Designing a Nanobody Against an S24 Family Peptidase from Klebsiella pneumoniae

The target is an S24 family peptidase from Klebsiella pneumoniae.

Target sequence: MRDDGQLPRAAQVKSQDTDAFRIDVLDLVVSAGPGIVNQEFVEILHSVEYAPAEARHMFDGRKAENIRIINVRGDSMSGTIEPGDLLFVDISVKSFDGDGIYAFLYDDTAHVKRLQKMKDKLLVISDNKSYAAWDPIEKDEMNRVFVFGKVIGSMPQTYRKHG

Starting nanobody, the first parent: QVQLQESGGGLEQPGGSLRLSCATSGVDFSNAHMGWYRQAPGKQRELVATFPTNGYTDYADFVEGRFTISRDNAKNTVYLQMNGLRPEDTAVYYCHANVLIIELGRTEDYWGQGTQVTVSS

Structures and outcomes alike were computed, not measured: each effect came from comparing how a structure prediction model judged the interfaces. Residues are numbered sequentially along each chain.

1. The first round combined N31P+T53D+Y56F. In the parent, N31 hydrogen-bonded to the target's K94 and packed against it, T53 lay on F146, and Y56 hydrogen-bonded to K117 while resting on K139 and M142. With these changes included, the binder was predicted to underperform the parent, which was kept. P31 made only glancing contacts, while D53 reached K94 and S95, with a backbone hydrogen bond to S95. F56 touched K117, D120 and M142. Proline and phenylalanine lack the polar side-chain groups they replaced, which may explain the loss.

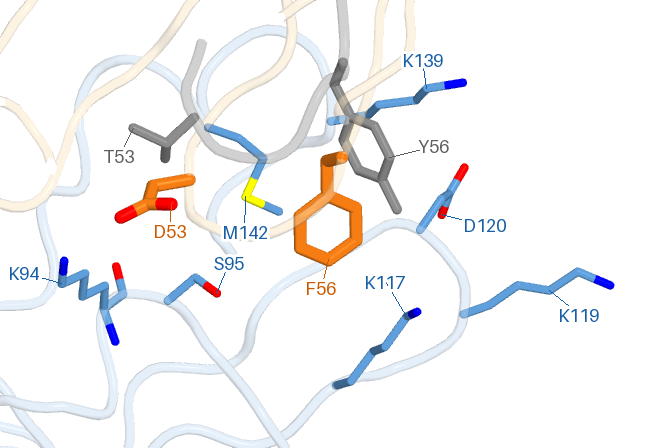
Y56F and T53D near the target's K94, K117 and M142, with the old side chains gray, the new ones orange and the target's residues blue. Each close-up shows one of several predicted models, with close polar atoms joined by dashes; only those that persist from model to model count as bonds in the text.

2. Next came S30R+H33F+G105A. S30 packed on the target's K94. The side chain of H33 hydrogen-bonded to the backbone of M142 and V145 and lay against N143 and F146, while G105 only grazed L28, L105 and F148. The combination was predicted to destabilize the complex severely, so the parent stayed. The model found no reliable placement for the new side chains. A likely factor is that phenylalanine cannot make the histidine's hydrogen bonds.

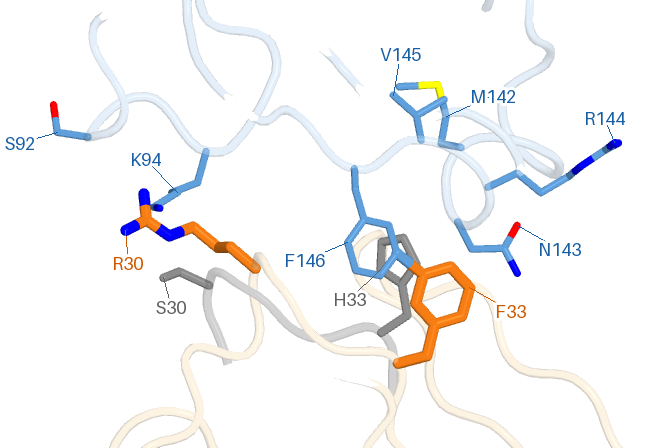
H33F and S30R near the target's K94, N143, V145 and F146.

3. This round tried P52L+T53V+L104R. P52 packed on the target's M142, T53 on F146 and L104 on F41. Against the parent, the trio was predicted to win on binding, and it became the new parent. L52 covered both M142 and N143, and V53 touched K94 and F146. R104 had only a slight contact with Q39, and the binder's N54 let go of M142. The larger leucine and less polar valine probably suited the nonpolar parts of this surface better.

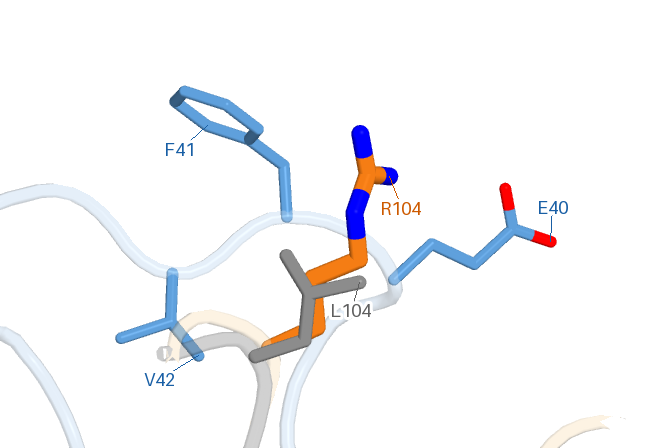
L104R near the target's E40, F41 and V42.

4. The changes were N98F+E103L. N98 packed on the target's F146, whereas E103 had no steady contact. It would seem, from the prediction, that the pair left affinity far lower, and the parent was retained. Neither new side chain could be placed reliably. Phenylalanine is much bulkier than asparagine and may not have fitted at position 98, though the pair was not separated.

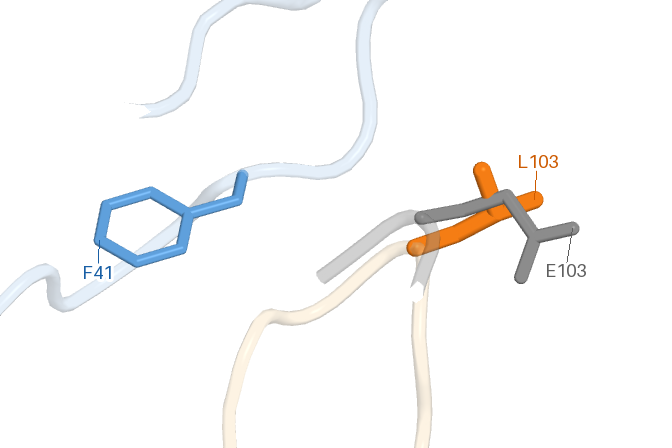
E103L near the target's F41.

5. Here the set was L52G+L100S+R106Y. L52 packed on the target's M142 and N143, L100 on L105, F146 and F148, and R106 brushed Q39, E40 and L105. With these changes in place, the binder was predicted to fall far behind the parent, which carried on. No dependable contacts were modelled. Glycine and serine offer much less nonpolar surface than the two leucines, a plausible cause.

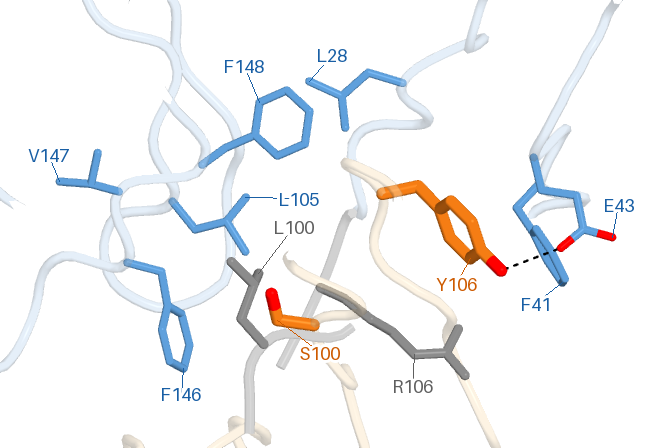
L100S and R106Y near the target's L105, F146 and F148.

6. V53Y+I102M followed. V53 packed on the target's K94 and F146, and I102 on I91 and F148. The pair was predicted to destabilize the complex strongly, leaving the parent in place. Yet the side chain of Y53 gained hydrogen bonds to the backbone of K94 and V147 and still packed on K94 and F146. M102 kept F148 but lost I91, and the binder's N98 lost F146. These modest losses do not clearly explain so large a drop.

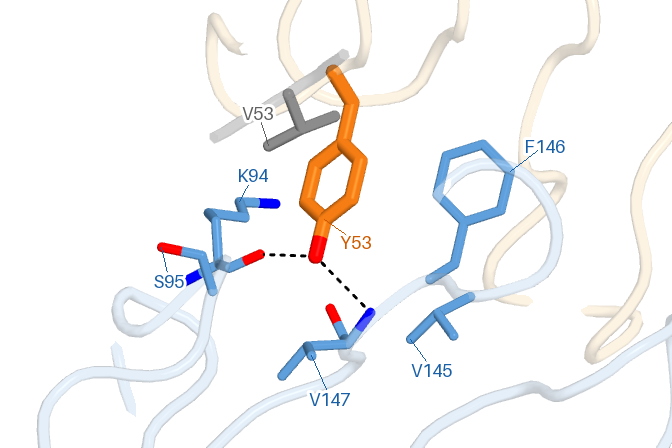
V53Y near the target's K94, F146 and V147.

7. The next set was L52R+N98K+G105E. L52 lay on the target's M142 and N143, N98 on F146, and G105 barely met L28, N38 and L105. Against the parent, this set was predicted to lose heavily on binding, and the parent remained. None of the three new side chains had a trustworthy position. All three are charged and were placed near largely nonpolar neighbors, which probably counted against them.

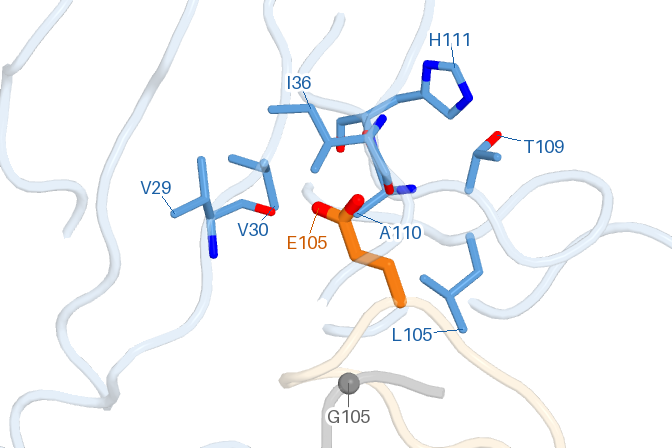
G105E laid onto the earlier design's pose, near the target's V30, I36 and L105.

8. H33F+Y56E+L100Y came together. The side chain of H33 hydrogen-bonded to the backbone of the target's V145 and packed on N143 and F146. Y56 lay on K139, and L100 on L105, F146 and F148. It would seem, by prediction, that these changes left affinity much lower, so the parent was unchanged. No reliable contacts emerged. Phenylalanine's inability to replace the histidine's hydrogen bond may again have contributed.

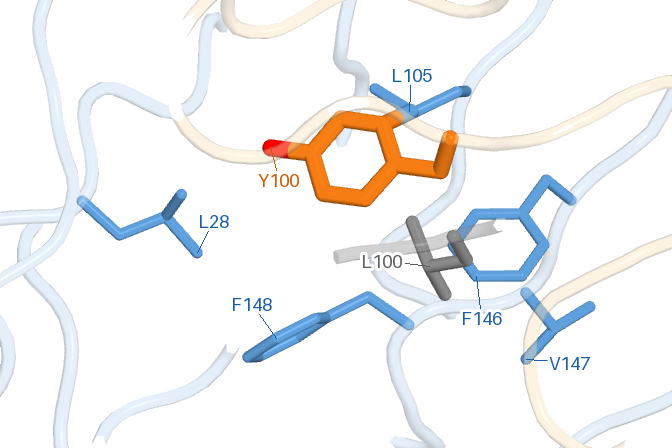
L100Y near the target's L105, F146 and F148.

9. This round joined H33M+I102M+E103L. H33 had the same contacts with the target's V145, N143 and F146 as in the previous round, I102 packed on I91 and F148, and E103 touched nothing steadily. With all three included, the binder was predicted to perform far below the parent, which was kept. The new side chains had no dependable placement. Methionine, like phenylalanine, cannot form the histidine's hydrogen bond, a possible part of the cause.

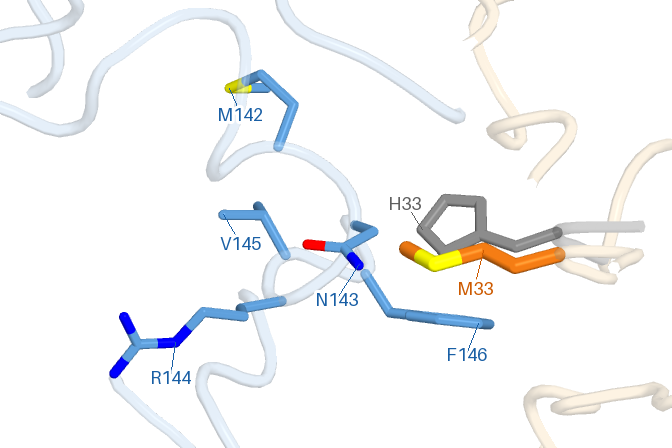
H33M near the target's M142, N143, V145 and F146.

10. The changes were S30A+A32P+D109E. S30 packed on the target's K94, A32 only skimmed F146, and D109 had no steady contact. The trio was predicted to stabilize the complex, and it became the new parent. A30 and P32 both packed on K94, while E109 still touched nothing. The binder shifted: L52 exchanged N143 for K139, and V53 exchanged K94 for M142 plus a backbone hydrogen bond with F96. N31 lost its hydrogen bond to K94. With contacts both gained and lost, the cause remains unclear.

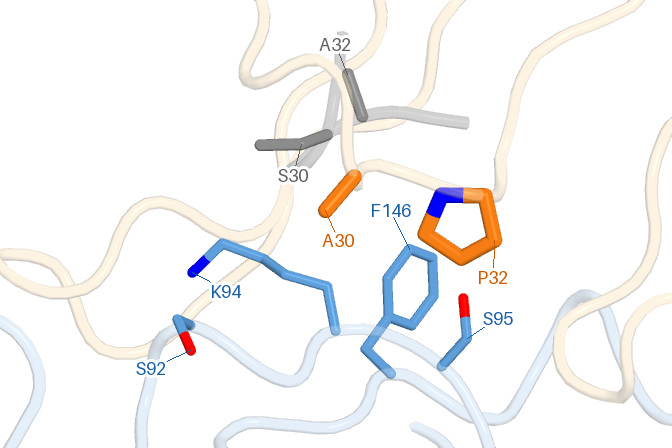
S30A and A32P near the target's S92, K94, S95 and F146.

11. P32A+I102L were tried next. P32 packed on the target's K94, and I102 on I91 and F148. Against the parent, the pair was predicted to tie on binding, so the parent stayed. A32 only grazed F146, while L102 kept both of isoleucine's contacts. The binder shifted back, restoring N31's hydrogen bond to K94 but losing V53's backbone bond with F96. Leucine and isoleucine are similar in size and equally nonpolar, which fits the small effect.

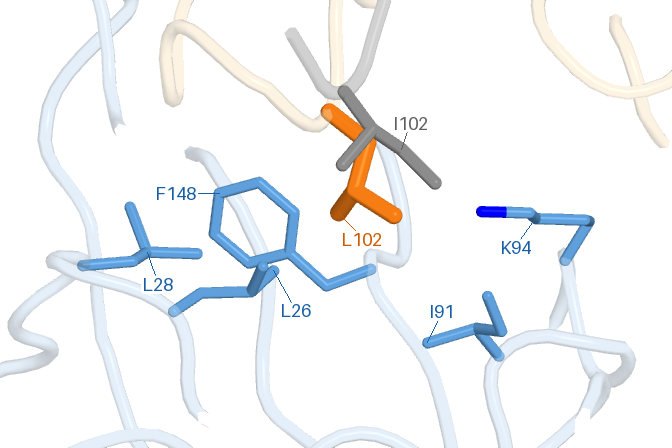
I102L near the target's L26, I91 and F148.

12. This round paired L52P+T57I. L52 packed on the target's K139 and M142, and T57 barely met K139. It would seem, from the modelling, that the pair left affinity far lower, and the parent was retained. P52 held M142 and N143 but not K139, and I57 gained nothing. Y56 now packed on K139 and M142, and the side chain of R106 hydrogen-bonded to the backbone of E40. However, P32 lost K94, and V53 lost M142 and its backbone bond with F96. Those losses may have outweighed the gains.

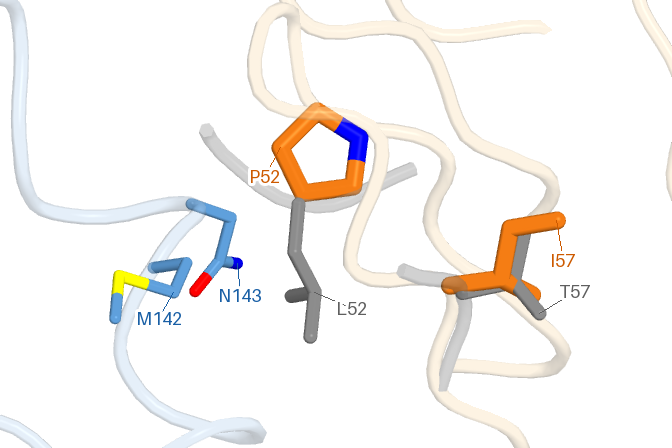
L52P and T57I near the target's M142 and N143, with the old binder laid onto the new pose.

13. E103W+R104V came next. E103 shared a backbone hydrogen bond with the target's V42, and R104 made slight contacts with Q39, E40, F41 and V42. With the pair included, the binder was predicted to track the parent closely, and the parent was kept. W103 packed on L26 and I44 in place of the backbone bond, while V104 still made only faint contacts. Tryptophan's large nonpolar surface probably offset what was lost.

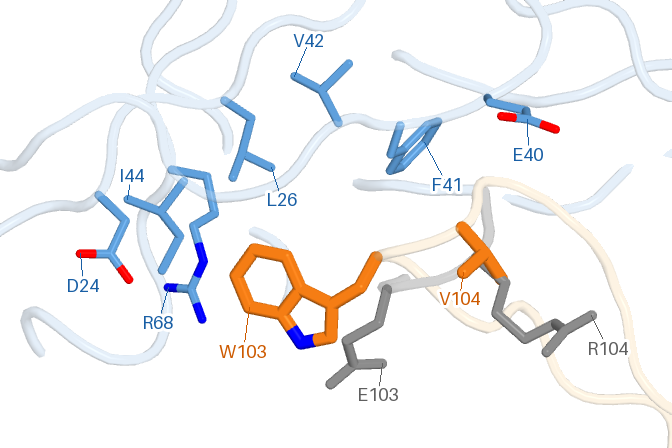
E103W and R104V near the target's L26, F41, V42 and I44.

14. The set was L52D+E103F+G105I. L52 lay on the target's K139 and M142, E103 had its backbone hydrogen bond with V42, and G105 just touched V42 and L105. These changes were predicted to destabilize the complex greatly, so the parent held. No reliable arrangement was found for the new side chains. Charged aspartate is a poor substitute for leucine against M142, which may have mattered.

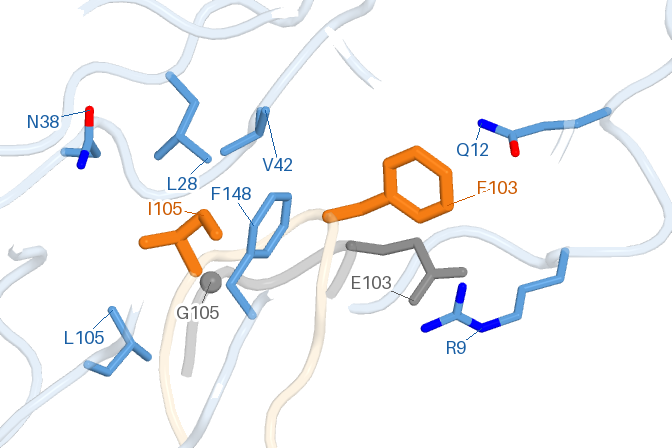
E103F and G105I near the target's L28, V42, L105 and F148.

15. Here D28Q+R104L were combined. D28 packed on the target's K94, and R104 made only weak contacts with Q39, E40, F41 and V42. Against the parent, the pair was predicted to win on binding, and it was carried forward as the new parent. Q28 barely met E65, but L104 packed on F41, and the binder's F29 added contacts with N66, I91 and S92. Leucine's nonpolar side chain likely suits the aromatic F41 better than arginine's charge.

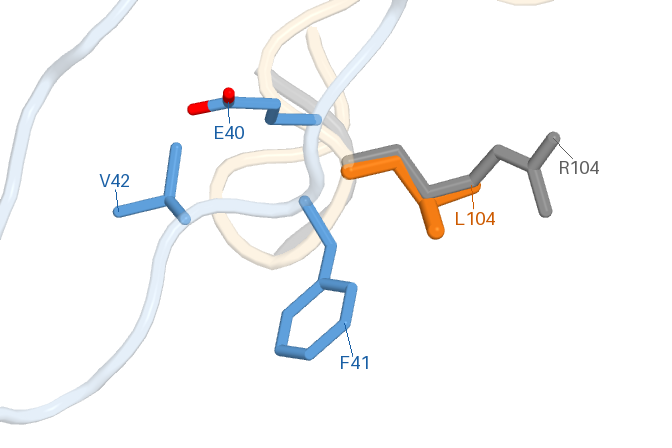
R104L near the target's E40, F41 and V42.

16. P32N+N54V+D58E followed. P32 packed on the target's K94, N54 on F96 and M142, and D58 both packed on K139 and formed a salt bridge with it. It would seem, as predicted, that the trio left affinity far lower, and the parent remained. N32 and E58 had no steady contact, although V54 added V145. H33 and L52 gained contact with N143, but F29 lost N66, I91 and S92. Losing the salt bridge is a likely contributor.

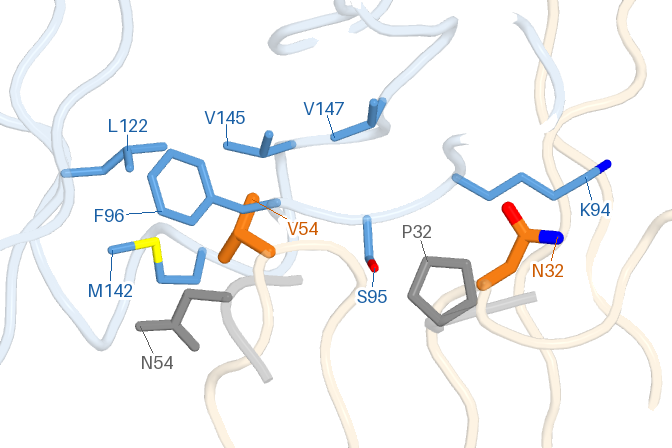
N54V and P32N near the target's K94, F96, M142 and V145.

17. The changes were F29L+L52I+G105D. F29 packed on the target's N66, I91, S92 and K94, L52 on K139 and M142, and G105 faintly touched V42 and L105. With these included, the binder was predicted to fall well short of the parent, which was kept. L29 had no steady contact, whereas I52 kept both of leucine's partners and D105 packed on V42. Leucine is smaller than phenylalanine and not aromatic, so the lost contacts at 29 may explain much of the drop.

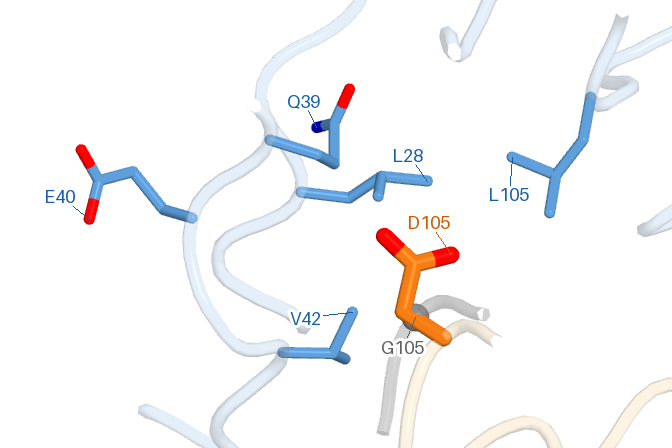
G105D near the target's Q39, V42 and L105.

The overall best was the parent formed in round 15, predicted to bind far better than the starting nanobody. It differs from the start by D28Q, S30A, A32P, P52L, T53V and D109E; position 104 ended as leucine, as it began.

Final design: QVQLQESGGGLEQPGGSLRLSCATSGVQFANPHMGWYRQAPGKQRELVATFLVNGYTDYADFVEGRFTISRDNAKNTVYLQMNGLRPEDTAVYYCHANVLIIELGRTEEYWGQGTQVTVSS

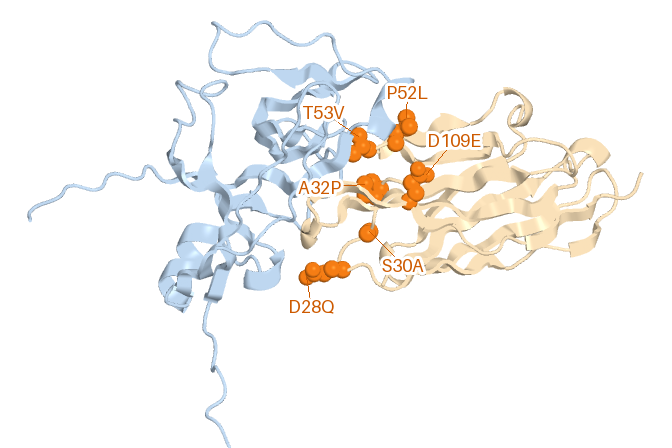
The whole final complex, with the target pale blue, the binder pale orange and the side chains that differ from the start shown as orange spheres.

What this target wants from a binder

Every round changed several residues at once, so these lessons are what the predictions favor, not proof about single residues.

The target offers nonpolar and aromatic surface edged by lysines. Against F146, F148 and L105, the predictions favor leucine at binder position 100; serine and tyrosine appeared only in losing sets. Position 102 suits isoleucine or leucine, while methionine fared badly in both combinations. Leucine at 104 gives F41 a nonpolar partner, and phenylalanine at 29 reaches I91 and its neighbors.

At position 52, leucine serves M142 and K139 best so far. Glycine, proline, arginine and aspartate all came in heavily losing sets; isoleucine did too, but it kept leucine's contacts, so its own effect is doubtful. Valine at 53 is favored over the tyrosine and aspartate tried there.

Polar groups matter where they have a partner. Histidine at 33 hydrogen-bonds to the target's backbone, and neither phenylalanine nor methionine succeeded there. Aspartate at 58 pairs with K139, a role the longer glutamate did not fill.

Finally, bulk or charge is best avoided at 98, where asparagine is favored over phenylalanine and lysine, and glycine is the safer choice at 105, where every replacement came in a losing set. Position 103 seems more tolerant, since tryptophan was part of a tie, though leucine and phenylalanine were not in successful sets.